The target is KGY41_05715, a UPF0235 protein from Desulfovermiculus, or possibly one domain of it. The binder is a nanobody of 123 residues.

Target sequence: MYKADQCIQPQSQGCQIRIWVQPGAKKTELAGLYQGCIKVRLKAPPVDNKANRELVAFLAHTLGLKPRHIRLTSGQNSRKKIFHIQMDAQPDVSSLRRALCP

Starting nanobody: QVQLQESGGGLVQAGGSLRLSCAASERSFSSAIVGWFRQAPGREREFLAQISWVGDIKYYAESVKDRTTISRDNAKNTVYLEMNNLNADDTGIYFCAANKKAGSFPSSEFDYWGQGTQVTVSS

With each chain numbered sequentially, the site spans the target's helical H61 to L63, the adjoining loop G64 to K66, a second loop from M87 to D92, and helical S95, L96 and A99. Every structure and every verdict on binding here comes from computation rather than measurement.

At the start, the nanobody's CDR2 rests I57 on target L63, L96 and A99, while its Y59 hydrogen-bonds to the backbone of target L63. Nanobody K58 and Y60 pair backbones with target D92 and Q90, and E109 in CDR3 forms salt bridges with target K66 and R68. Each variant carries replacements in the nanobody and is compared with the baseline, the best design so far.

Consider F29S+G55N. Does it raise, lower, or preserve predicted binding?

Result: It raises it greatly, and this variant becomes the baseline. In CDR2, G55 only grazes the target, whereas N55 hydrogen-bonds to the backbone of target T62 and packs against A99. Other contacts rearrange, including a new salt bridge from nanobody D56 to target R98. Position 29 makes no steady contact either way, so N55 is the likelier contributor, though it is not tested alone.

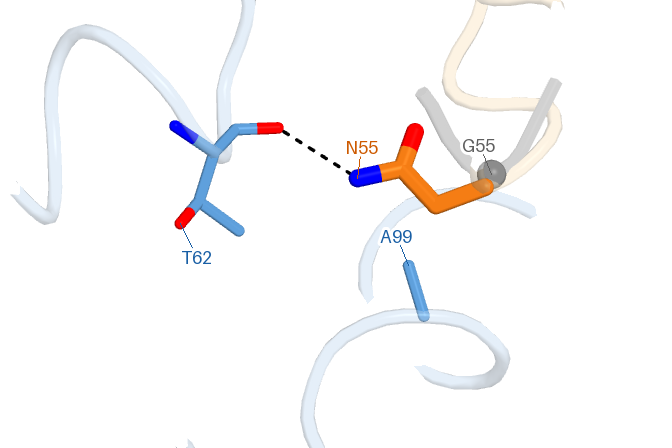
G55N beside target T62 and A99, with the old side chain gray, the new one orange and the target's residues blue. These views use one predicted model apiece and draw its polar contacts as dashes; a bond that most other predictions lack is treated as absent in the text.

Is D56K+A102F expected to enhance or reduce affinity?

Result: It is expected to reduce it, so the baseline stays. In CDR3, F102 lies against target A60, H61 and L65, which alanine only brushes. Lysine reverses the charge at 56 and loses the salt bridge to target R98. Either the charge or the bulk could be responsible.

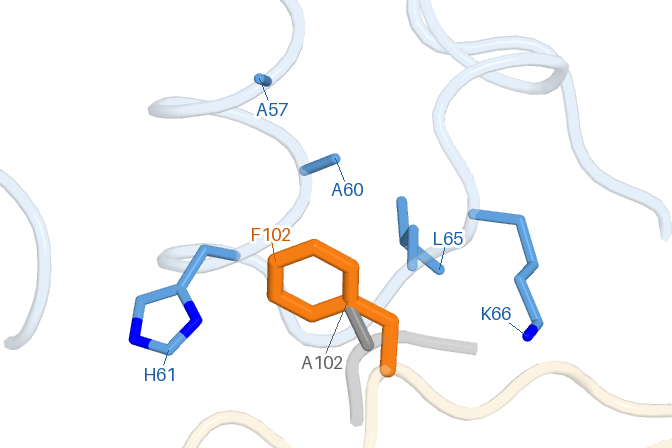
A102F near target A60, H61, L65 and K66.

What does A102G+S107A do to predicted affinity?

Result: It raises it, and both replacements carry forward. G102 keeps only a faint touch on target K66, position 107 has no steady contact before or after, and nanobody Q50 loses its hydrogen bond to target G64. The contacts do not explain the gain, although glycine may let CDR3 bend more comfortably.

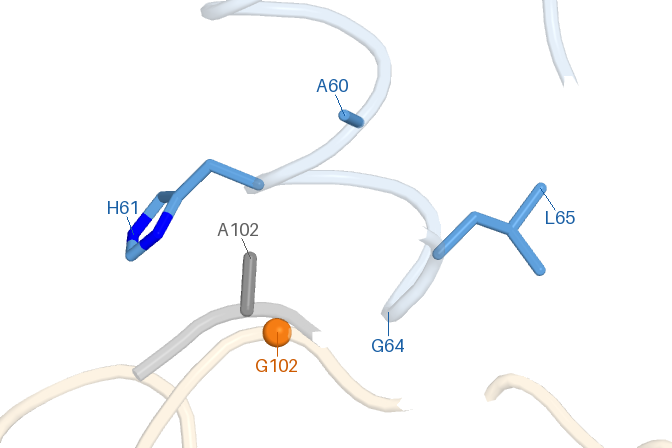
A102G near target A60, H61, G64 and L65.

Consider V54R+D56G. Does modelled binding rise, fall, or hold?

Result: It roughly holds, and the baseline is kept. Unlike valine, R54 reaches target H61, packing against it and hydrogen-bonding to its backbone. G56 gives up the salt bridge to target R98. The effects may cancel, or both may be small.

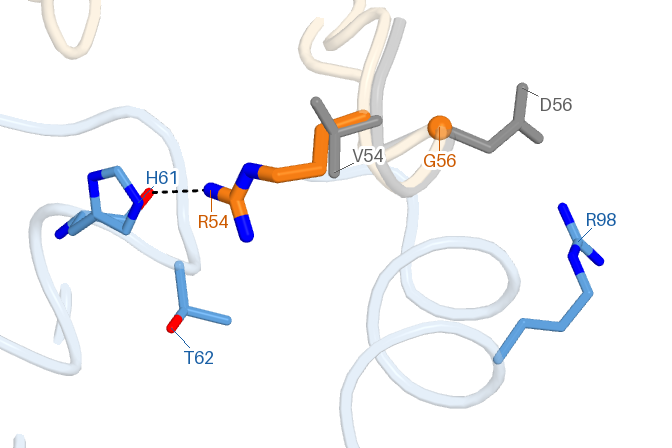
V54R+D56G with target H61, T62 and R98.

Is S28L+S52Y+V54R+G103V expected to be affinity-enhancing or affinity-reducing?

Result: It is expected to be enhancing, and becomes the baseline. Positions 52 and 54 previously lack steady contacts. Now Y52 hydrogen-bonds to the backbone of target H61 and lies across T62, L63 and G64, while nanobody R54 also bonds to that histidine. V103 packs against target K66, and nanobody S104 gains a backbone pairing with target G64. L28 makes no steady contact, and the D56 salt bridge disappears. Tyrosine plausibly suits this helix end, with a ring to cover it and a hydroxyl for its backbone, but no single replacement can take the credit.

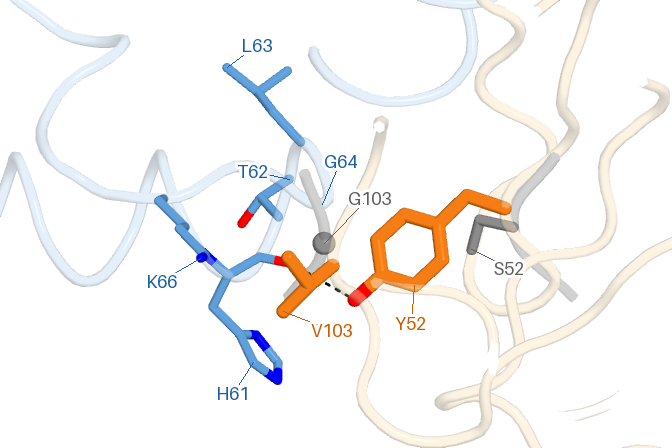
S52Y+G103V with target H61 to G64 and K66.

What does I57Y+G102Y do to computed affinity?

Result: It lowers it sharply, and the baseline stands. Y57 still meets target L63 and L96 but trades A99 for P91, while nanobody Y102 only skims the surface. Nanobody Y59 loses its bond to target L63, S104 its backbone pairing, and V103 its packing. The larger rings may be pushing their neighbours out of position.

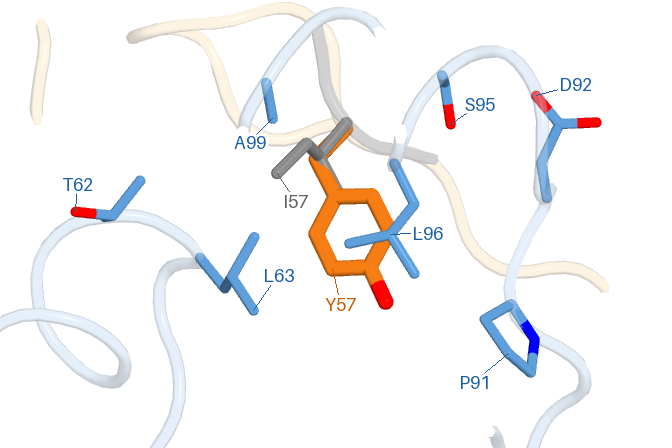
I57Y among target L63, P91, L96 and A99.

Consider Y52W+N55I+Y59T+E109V. Does it raise, lower, or preserve predicted binding?

Result: It lowers it greatly, and the variant is dropped. In the baseline, Y52, N55 and Y59 bond to the backbone of target H61, T62 and L63 respectively, and E109 pairs with target K66. Replacing these polar groups together probably costs too much, but the model cannot place the variant reliably, so its contacts are unknown.

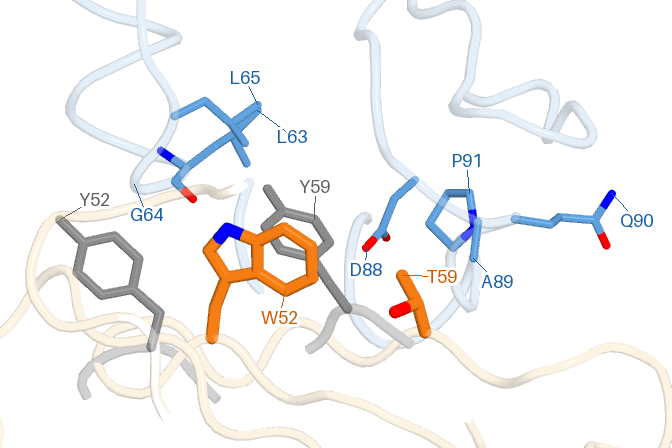
Y52W+Y59T with target L63 to L65 and D88 to P91.

Should we expect Y52T+N55L+V103I+P106K to enhance or reduce affinity?

Result: Expect a large reduction, leaving the baseline in place. T52 loses tyrosine's hydrogen bond and most of its packing. L55 lies against target T62 and A99, but its side chain cannot hydrogen-bond. In CDR3, I103 makes only glancing contact, K106 makes no steady contact, and S104 loses its bonds to target G64. Weaker anchoring of both loops is a likely cause.

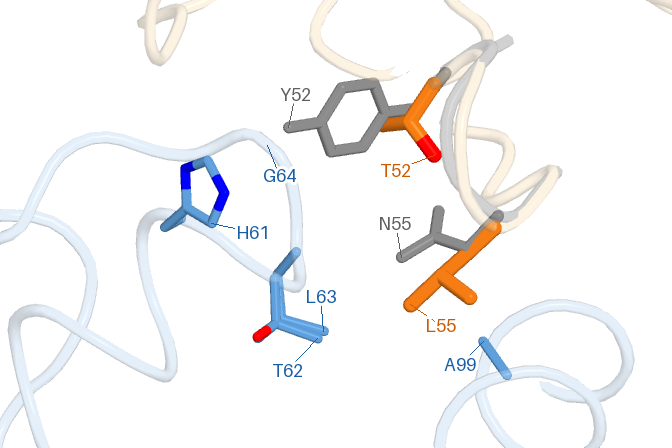
Y52T+N55L with target H61 to G64 and A99.

What does D56L+G102W do to modelled affinity?

Result: It lowers it, and neither replacement is kept. Position 56 just brushes target S95 either way. W102 covers target A60, H61, G64 and L65, yet nanobody S104 loses its backbone pairing with target G64. As with phenylalanine and tyrosine, a ring at 102 accompanies a decline, suggesting that bulk here suits the loop poorly.

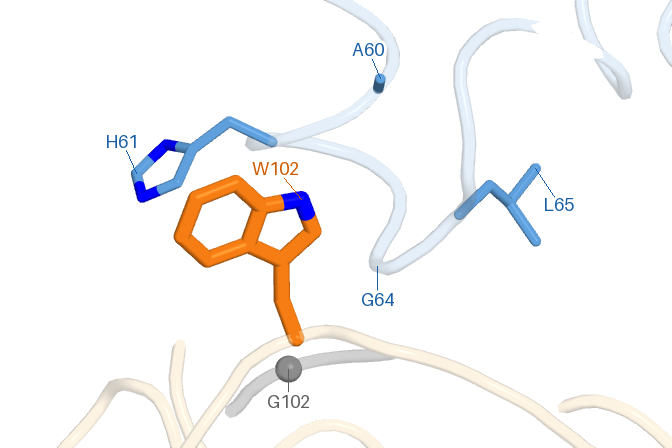
G102W beside target A60, H61, G64 and L65.

Consider D56G+I57V+S104G+P106K. Is predicted binding raised, lowered, or preserved?

Result: It is about preserved, and the baseline stays. Of isoleucine's partners, V57 retains only target L96. G104 loses the bonds to target G64, nanobody E109 loses its salt bridge, and positions 56 and 106 still make little or no contact. New packing of nanobody V103 against target L65 and H69 may compensate, though the contacts do not fully explain this tolerance.

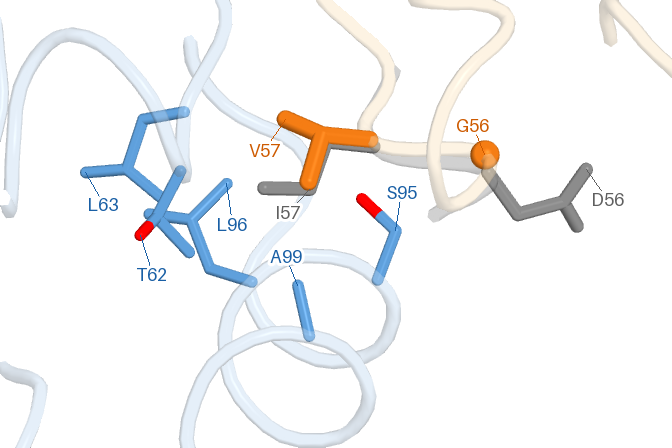
D56G+I57V with target L63, S95, L96 and A99.

Is N55I+V103E expected to enhance or reduce affinity?

Result: It is expected to reduce it severely, and is set aside. Isoleucine lacks the amide of N55, which bonds to target T62, and glutamate puts a charge where V103 packs against target K66. Opposite charges might look attractive, but no dependable bound arrangement emerges to show a salt bridge, and we cannot apportion the blame.

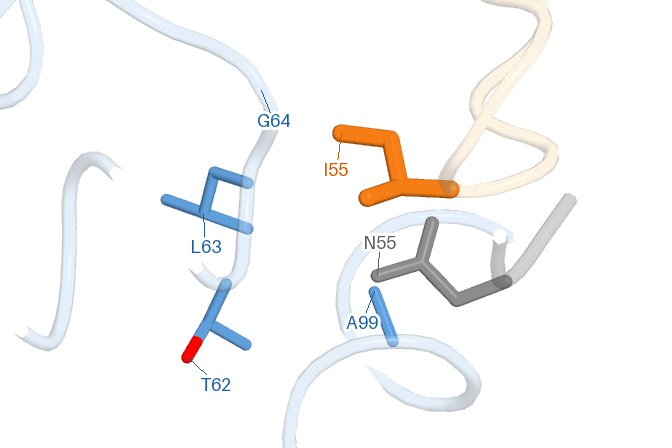
N55I with target T62, L63, G64 and A99.

What does I57A+Y59L do to predicted affinity?

Result: It lowers it greatly, so the baseline remains. A57 keeps target A99 but lets go of L63 and L96. Nanobody L59 meets target L96, losing tyrosine's bond to L63 and its packing against L65, M87 and P91. The nanobody shifts, and its Y52 and R54 lose their bonds to target H61. Together, the smaller side chains seem unable to seat it on this hydrophobic patch.

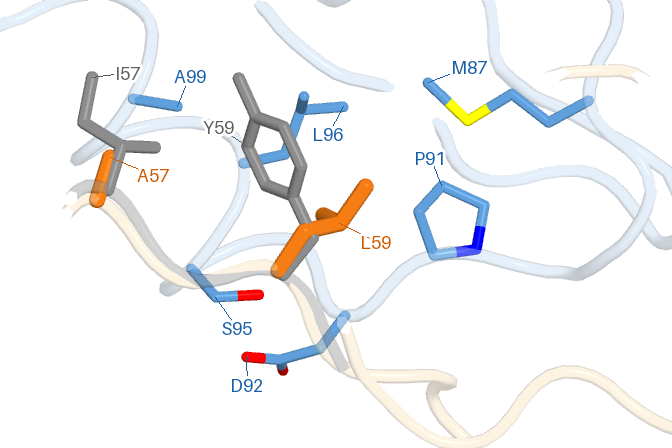
I57A+Y59L near target M87, P91, L96 and A99, with the old binder laid onto the new pose.

Consider Y59R+E109D. Does computed binding rise, fall, or hold?

Result: It falls steeply, and the variant is dropped. R59 bonds to the backbone of target G64 instead of L63 and packs against M87 and A89, leaving L65 and P91. Nanobody D109 keeps its charge but loses the salt bridge to target K66, perhaps because it is shorter. An earlier variant tolerates losing that bridge, so suspicion falls more on Y59R.

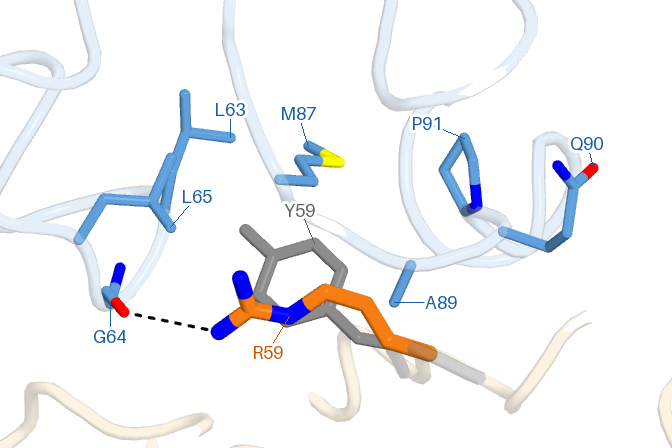
Y59R among target L63, G64, M87, A89 and P91.

Is Y52F+S104T expected to be affinity-enhancing or affinity-reducing?

Result: It is expected to be reducing, and the baseline stands. F52 still covers target L63 and G64, but without a hydroxyl it loses the bond to H61. Nanobody T104 keeps the backbone pairing with target G64 and adds packing against L65, while losing serine's other bond to G64. Either missing hydrogen bond could matter.

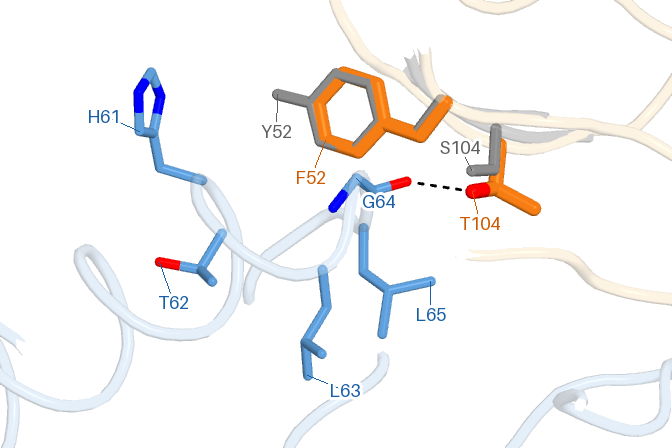
Y52F+S104T along target H61 to L65.

What does Y52L+I57R do to modelled affinity?

Result: It lowers it drastically, and neither replacement stays. Leucine removes the ring and hydroxyl that engage target H61 to G64, while arginine brings charge to a position facing nonpolar target L63, L96 and A99. Both are plausible costs, but the predicted complex is too uncertain to reveal new contacts.

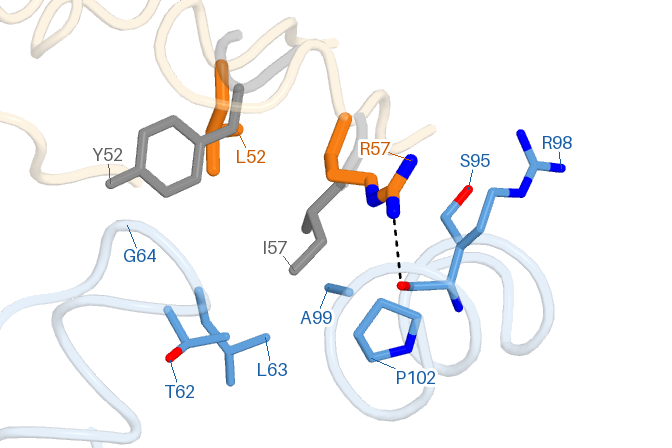
Y52L+I57R with target T62, L63, G64, S95 and A99.

Consider Y52R+N55L+K58N+Y59W. Does it raise, lower, or preserve predicted binding?

Result: It lowers it greatly, and the baseline is kept. The side chains that bond to the backbone of target H61, T62 and L63 are all replaced. Nanobody K58 bonds to target D92 and S95 through its own backbone, so its replacement might matter less. With no trustworthy placement of this variant, that remains an inference.

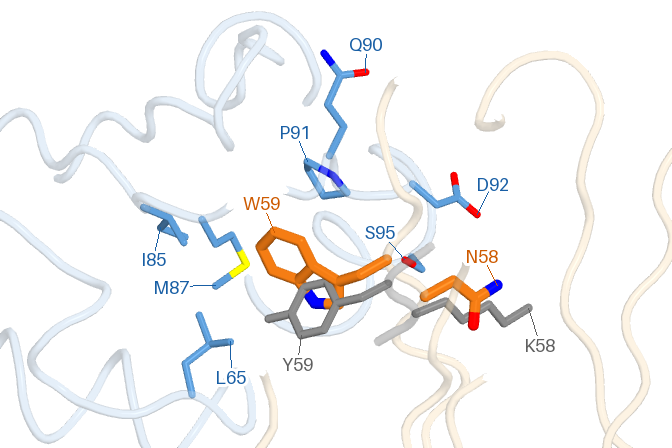
K58N+Y59W with target L65, M87, P91, D92 and S95.

Should we expect Y52W+I57L to enhance or reduce affinity?

Result: Expect a reduction, so the baseline stays. W52 still covers target T62 to G64, and nanobody L57 keeps target L63, L96 and A99 while adding S95. However, positions 52 and 54 lose their hydrogen bonds to target H61, and N55 loses its bond to target T62. Similar packing apparently cannot make up for them.

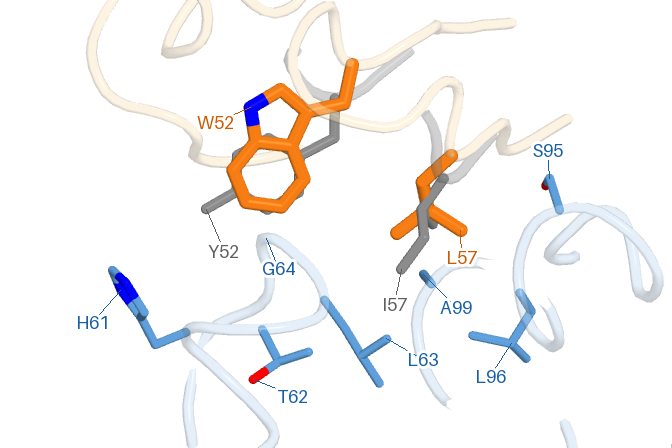
Y52W+I57L with target H61 to G64, S95, L96 and A99.

The best design overall carries S28L+F29S+S52Y+V54R+G55N+A102G+G103V+S107A. It is predicted to bind far better than the start, with a confidently modelled interface.

Final nanobody: QVQLQESGGGLVQAGGSLRLSCAASERLSSSAIVGWFRQAPGREREFLAQIYWRNDIKYYAESVKDRTTISRDNAKNTVYLEMNNLNADDTGIYFCAANKKGVSFPASEFDYWGQGTQVTVSS

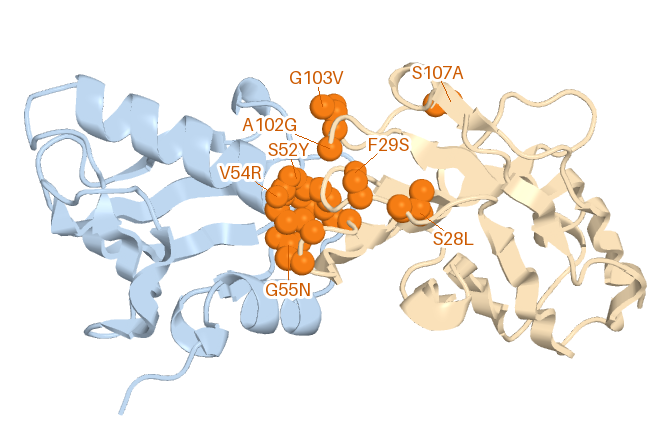
The whole final complex, with the target pale blue, the binder pale orange and side chains that differ from the start as orange spheres.

What, then, does this target want from a binder? The predictions favor a CDR2 that hydrogen-bonds to the backbone of target H61 to L63 while covering the nearby hydrophobic surface. That means tyrosine at 52 and 59, asparagine at 55, and a branched nonpolar side chain at 57, where isoleucine serves and valine is tolerated in one combination. Nanobody R54 adds contact with target H61, and K58 and Y60 pair backbones with target D92 and Q90. In CDR3, the favored design has a small residue at 102, valine at 103, and F105 against target L65, M87 and A89. Its S104 and E109 engage target G64 and K66, though those contacts appear more negotiable.

The predictions argue against aromatic bulk at 102, a very small, aromatic or charged residue at 57, and replacing the hydrogen-bonding side chains at 52, 55 and 59. Since every variant combines replacements, these preferences are inferred from recurring patterns rather than isolated effects.